# Interface edits in a minibinder against a bacterial MerR-family regulator

The starting design was a 90-residue minibinder that met its target, a bacterial MerR helix-turn-helix family regulatory protein, through helices 2, 3 and 4.

Target: MTPTLTIQQLAEATDLSRTQIDQWISRGHFKPKNPAESGKARAFTVEDAVVLGTLAELVRIGLTPSVASMHVHSVYAFTDDDALLVVSQGPDKMAGGNGALYYDPANPATHGRIVRARDLAGIATDPKVRSMAVVNLSEVVKRVLKAAGAS

Starting design: MEEALKIIKEMIEILKDYEGKYKSDDDEYGAKQAYKLATFMYNNPDNVEFLIRDAESVYEFVEKISDPRVRRRLQRLAIRLYRELVRLLQ

Predicted starting complex, target first:
Amino acid sequence: MTPTLTIQQLAEATDLSRTQIDQWISRGHFKPKNPAESGKARAFTVEDAVVLGTLAELVRIGLTPSVASMHVHSVYAFTDDDALLVVSQGPDKMAGGNGALYYDPANPATHGRIVRARDLAGIATDPKVRSMAVVNLSEVVKRVLKAAGAS
Amino acid sequence: MEEALKIIKEMIEILKDYEGKYKSDDDEYGAKQAYKLATFMYNNPDNVEFLIRDAESVYEFVEKISDPRVRRRLQRLAIRLYRELVRLLQ
């Protein structure tokens, strides 16, 4: 049985204010799995908290919530490893007729990737990557579990 | 969306059949990460723009696969998936 978090536990786990969390829900940057119910405190899943915590880390290092929210939706699927989320700035990818993806230099975009630490150097030295942000997902998970009382 | 889900399911089946046939740590990592992400995509098909980014990531994971027939087949499926998702976004 996976524990749930209250809004107060969620704020503690992510180092966000309740106001910030409410704003991000209202603006669509964070979409909790459980709906709001009149007269009841909302319960957040561990997945919610890991997604929000990862979003918060990206925003703290300078990404807008709009951009950051595009890259955090799947991070919980990889939390059983020592995984890093890398969000990099570079040209958008396109599908080619030869069975390969290309970058489109006319459409710059951010790219989110789940990687191992040993894969970072290859990304950091790729000429298509202009800059990158890295989130240590295992540390996000540790903070979430501590706040939920399950660690 | 039916076609995109069909492609994802085919990739999942190929990756499951490849289980236990890995030739290296990179092979195993790429195949397992592709399986995790493809499975997530199949169960969370709500946002086409997210799935486009996921398809890019699946392609990058499957590039690590050692068996060239398995790698090429999965790469082609990932490209077909990407194209179908872009079509749906339009």

Binder helix 2 packed against the target's Phe78 and formed salt bridges with Asp80, Asp81, Arg116 and Arg118. Helix 3 lay across target Met70, His73 and Ile114, and helix 4 reached Met94, Ala100 and Leu101. All structures and outcomes came from computation, not experiment. Each mutant was built on, and compared with, the best design so far, the incumbent.

## 1. D26E and K36Y

This helix 2 mutant scored far below the starting design. Glu26 kept the salt bridges to target Arg116 and Arg118 but came near the like-charged Asp119. Tyr36 only grazed target Ala77, whereas lysine had packed against Phe78 and paired with Asp80 and Asp81. Either charge effect may have contributed.

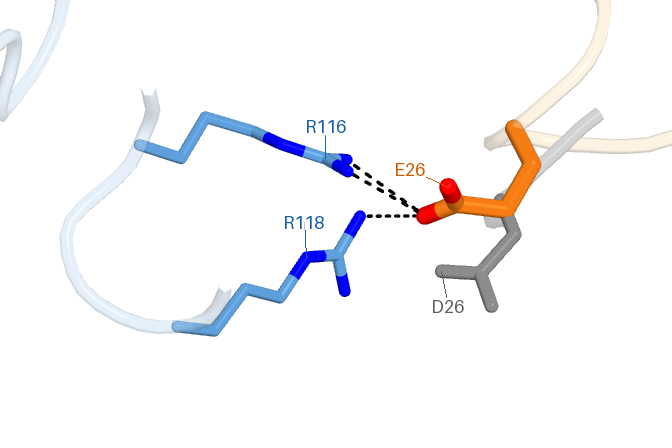
D26E beside target Arg116 and Arg118, with the old side chain gray, the new one orange and target residues blue. In every panel, a dashed line is a polar contact in that particular model; some don't hold up in repeat predictions, and the text doesn't count them.

## 2. D26T and R53K

Predicted binding was essentially unchanged, and the starting design stayed. Thr26 gave up both arginine salt bridges, although binder Asp25 picked up target Arg116. On helix 3, Lys53 traded a salt bridge with target Asp92 for packing against His71 and a hydrogen bond to the Thr110 backbone. Gains and losses may have cancelled.

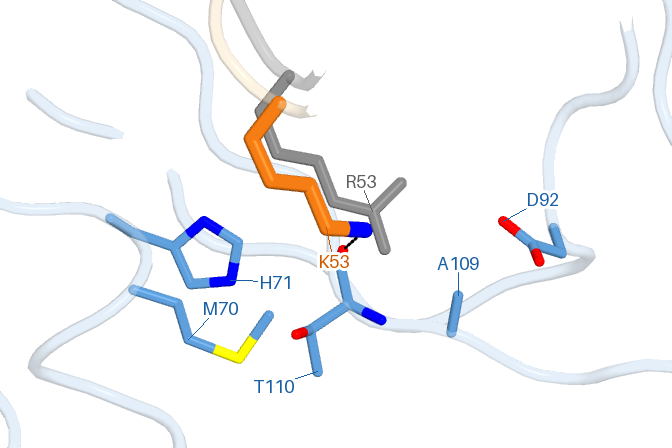
R53K with target His71, Asp92 and Thr110.

## 3. Y29L and E56M

The pair was predicted to be severely damaging. Leu29 still lay against target Arg116 but could not reproduce tyrosine's hydrogen bond to its backbone. Met56, on helix 3, exchanged an unfavorable approach to target Asp92 for packing against Met94. That apparent gain makes the lost aromatic a plausible, though unproven, cause.

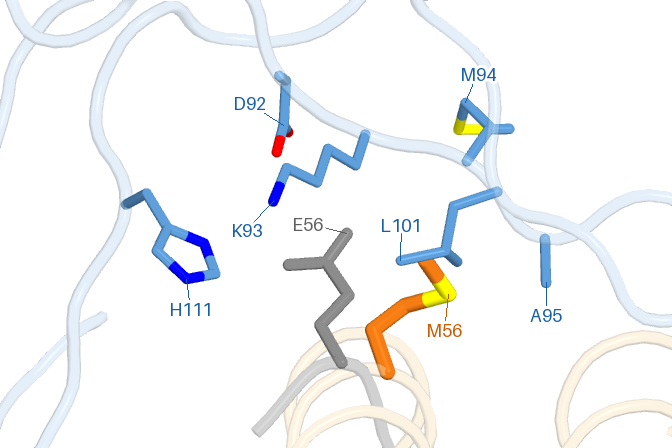
E56M with target Asp92 and Met94.

## 4. F50H and I79V

This mutant scored above the starting design and became the incumbent. His50, on helix 3, retained phenylalanine's contacts with target Met70 and His73. On helix 4, Val79 touched target Gly99 and Leu101 as well as Ala100, suggesting that the smaller side chain settled more closely there.

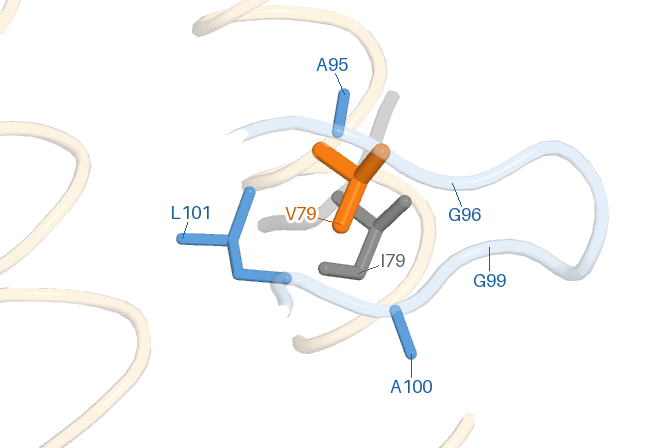
I79V with target Gly99, Ala100 and Leu101.

## 5. Y29W and R53I

Predicted binding improved, and both edits were carried forward. Trp29 lacked tyrosine's hydrogen bond, but its larger ring spanned target Ile114, Val115 and Arg116. Arg53 had made only glancing contacts in the incumbent, whereas Ile53 packed against target Met70. Broader nonpolar contact probably helped, as may a new salt bridge from binder Asp25 to target Arg118.

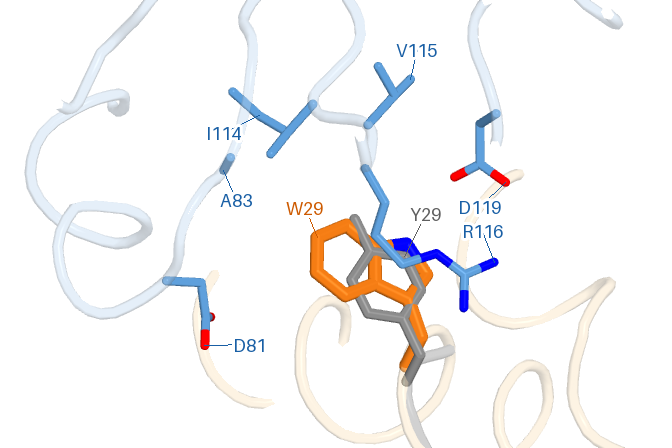
Y29W with target Ile114, Val115 and Arg116.

## 6. F40N and R76T

Together these edits were predicted to be damaging. Asn40, on helix 2, hydrogen-bonded to target Tyr76 but abandoned phenylalanine's packing against His73 and Ser74. Binder Arg76 had scarcely reached the target, and threonine made no lasting contact, so the missing ring was the likelier cause.

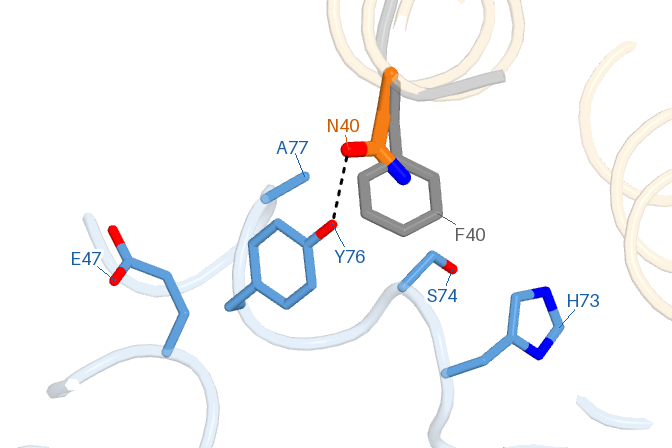
F40N with target His73, Ser74 and Tyr76.

## 7. I53K and S57Q

This helix 3 mutant scored above the incumbent and replaced it. Lys53 kept the contact with target Met70, added His71 and hydrogen-bonded to the Thr110 backbone. Ser57 had only brushed target Gly112, while Gln57 packed against Arg113 and bonded to the Ile114 backbone. Long polar side chains appeared well suited to reaching this strand.

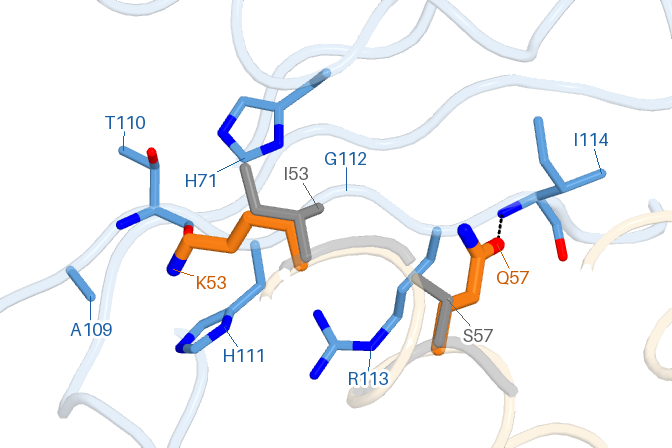
I53K and S57Q with target His71, Thr110, Arg113 and Ile114.

## 8. E60R and R83L

Predicted binding was reduced. On helix 3, Glu60 had formed salt bridges with target Lys93 and Arg113. Arginine placed a positive charge beside both, which probably outweighed its new hydrogen bond to Tyr103. Leu83, on helix 4, still touched target Ala95 but lost the hydrogen bond to the Gly96 backbone.

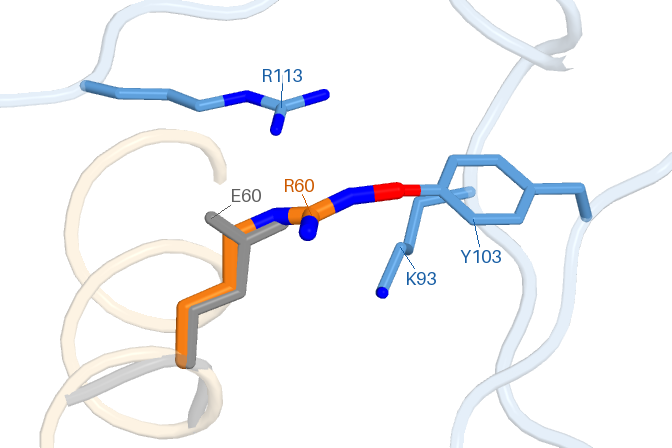
E60R with target Lys93, Tyr103 and Arg113.

## 9. E56K and R83K

The mutant scored below the incumbent. Neither lysine held a stable contact with the target. Glu56, despite lying near target Asp92, had by now been packing against Lys93 and hydrogen-bonding to His111. Those interactions vanished, along with those of binder Arg83 with target Ala95 and Gly96.

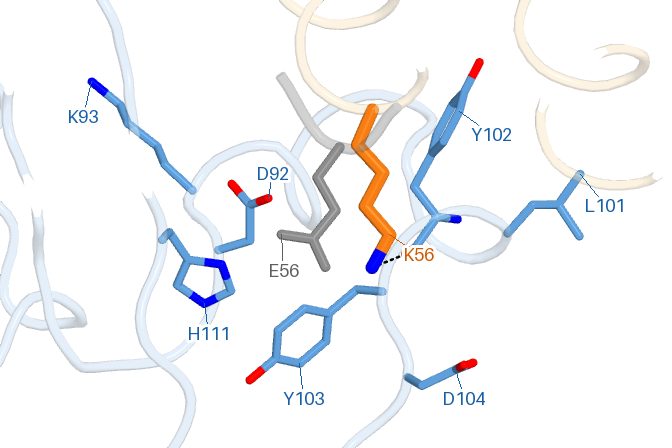
E56K with target Asp92, Lys93 and His111.

## 10. E60R and F61Y

This combination was predicted to be damaging. Arg60 found a salt bridge with target Asp92 but again sat beside the positive Arg113. Tyr61 preserved the packing against target Phe78 and added a hydrogen bond to the Ile114 backbone. The charge reversal was the more probable liability, although binder Trp29 and Lys36 also shed contacts.

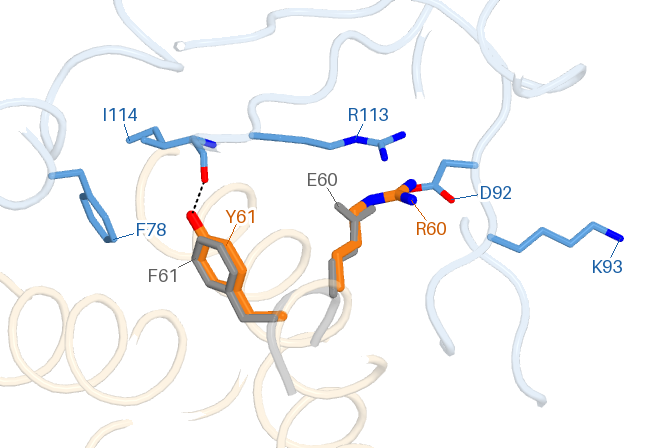
E60R and F61Y with target Phe78, Asp92, Arg113 and Ile114.

## 11. H50S and Q57M

The edits were predicted to be tolerated but did not displace the incumbent. Ser50 still touched target His73. Met57 gave up the hydrogen bond to the target's Ile114 backbone and packed along Gly112 and Arg113, suggesting that a flexible side chain of similar length could stand in for glutamine.

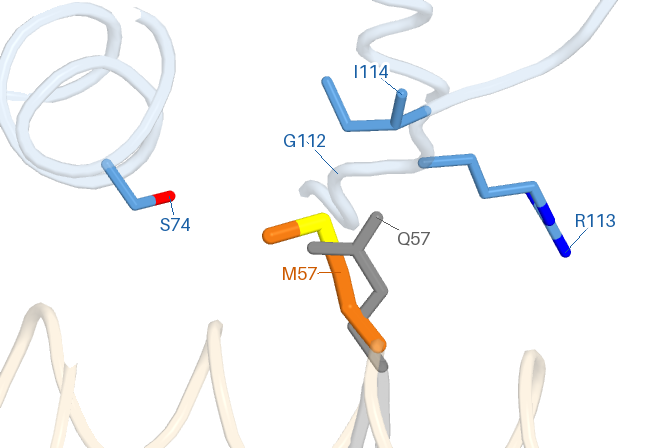
Q57M with target Gly112, Arg113 and Ile114.

## 12. E60Q and Y82Q

Predicted binding was sharply reduced. The neutral Gln60 touched target Arg113 but formed neither of glutamate's salt bridges. On helix 4, Tyr82 had covered target Met94, Ala95 and Leu101 and bonded to the Lys93 backbone; glutamine managed only a bond to the Tyr102 backbone. Binder Tyr59 also lost its packing, so the damage probably had several sources.

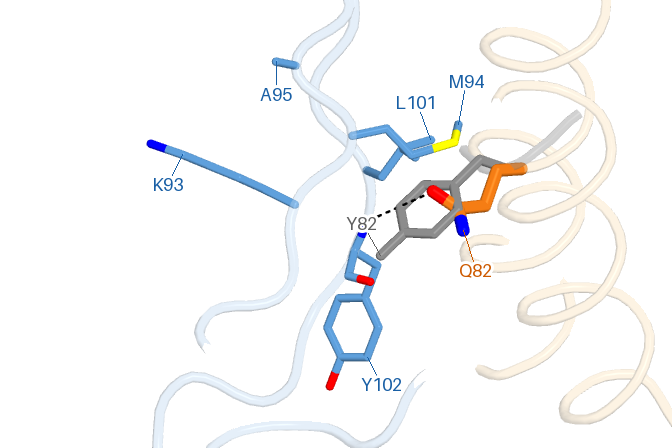
Y82Q with target Lys93, Met94, Ala95, Leu101 and Tyr102.

## 13. E56Q and Q57Y

This mutant scored far below the incumbent. Gln56 kept the hydrogen bond to target His111 and added one to the Gly112 backbone. Tyr57 packed from target Gly112 to Ile114 and bonded to the His71 backbone. However, the binder shifted, perhaps to accommodate the ring, and its Trp29 and Lys36 lost contacts with target Ile114, Phe78 and Asp81.

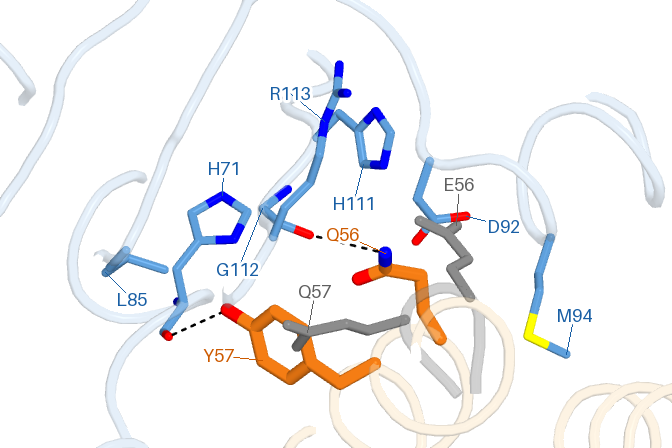
E56Q and Q57Y with target His71, His111, Gly112 and Arg113.

## 14. D54L and Q57E

These helix 3 edits were predicted to be highly damaging. Leu54 touched target His73 but could not hydrogen-bond to it as aspartate had. Glu57 kept glutamine's contacts, though a charge against the target's backbone may have been costly to bury. The contacts alone did not explain so large a drop.

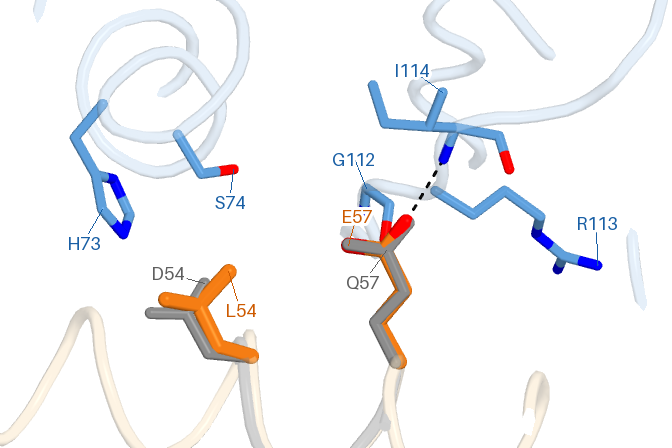
D54L and Q57E with target His73, Arg113 and Ile114.

## 15. D67N and R83A

Predicted binding was about unchanged, and the incumbent was retained. Binder residue 67, in a loop, made no persistent target contact in either form. Ala83 lost the bond to the target's Gly96 backbone and only skimmed Ala95. Arg83 thus appeared dispensable, which pointed to positions 60 and 56 as the likelier problems in mutants 8 and 9.

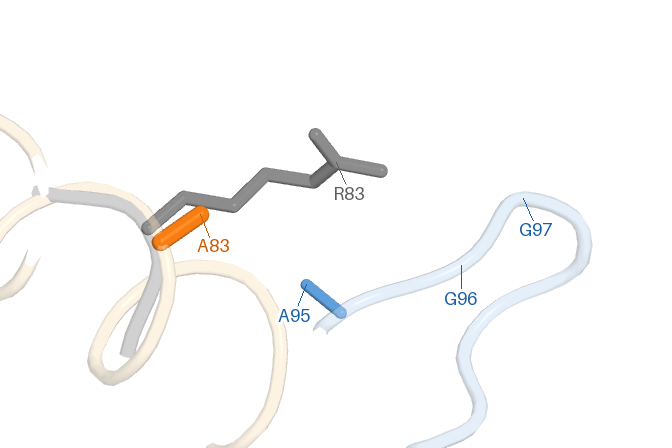
R83A with target Ala95 and Gly96.

## The best design and what the target favors

Mutant 7 was the best overall. It carried Y29W, F50H, R53K, S57Q and I79V, and scored far above the starting design, with a confidently predicted interface.

Final design: MEEALKIIKEMIEILKDYEGKYKSDDDEWGAKQAYKLATFMYNNPDNVEHLIKDAEQVYEFVEKISDPRVRRRLQRLAVRLYRELVRLLQ

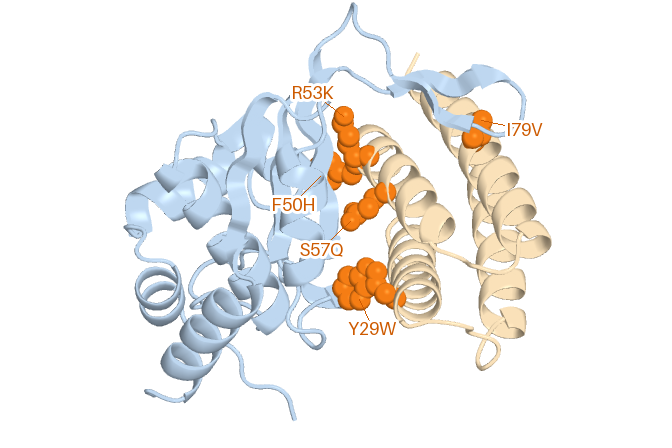
The final complex, with the target pale blue, the binder pale orange and side chains that differ from the start as orange spheres.

Because edits came in pairs, individual preferences remain inferences. The predictions favored binder aromatics in three places: Trp29 over target Ile114 to Arg116, Phe40 against His73 and Ser74, and Tyr82 over Met94, Ala95 and Leu101. A compact Val79 suited target Gly99 to Leu101.

They also favored complementary charges, with binder Glu60 between target Lys93 and Arg113, and Lys36 beside Asp80 and Asp81. On helix 3, the preferred arrangement had Asp54 and Glu56 bonding to target His73 and His111, Lys53 reaching the Thr110 backbone, and a flexible, uncharged glutamine or methionine at 57. Binder positions 50, 67 and 83 appeared more permissive.

The predictions argued against reversing or removing the charges at binder positions 36, 54, 56 and 60, replacing the three aromatics with smaller side chains, and placing tyrosine or glutamate at 57. A new hydrogen bond did not by itself ensure better predicted binding when established packing or salt bridges were lost.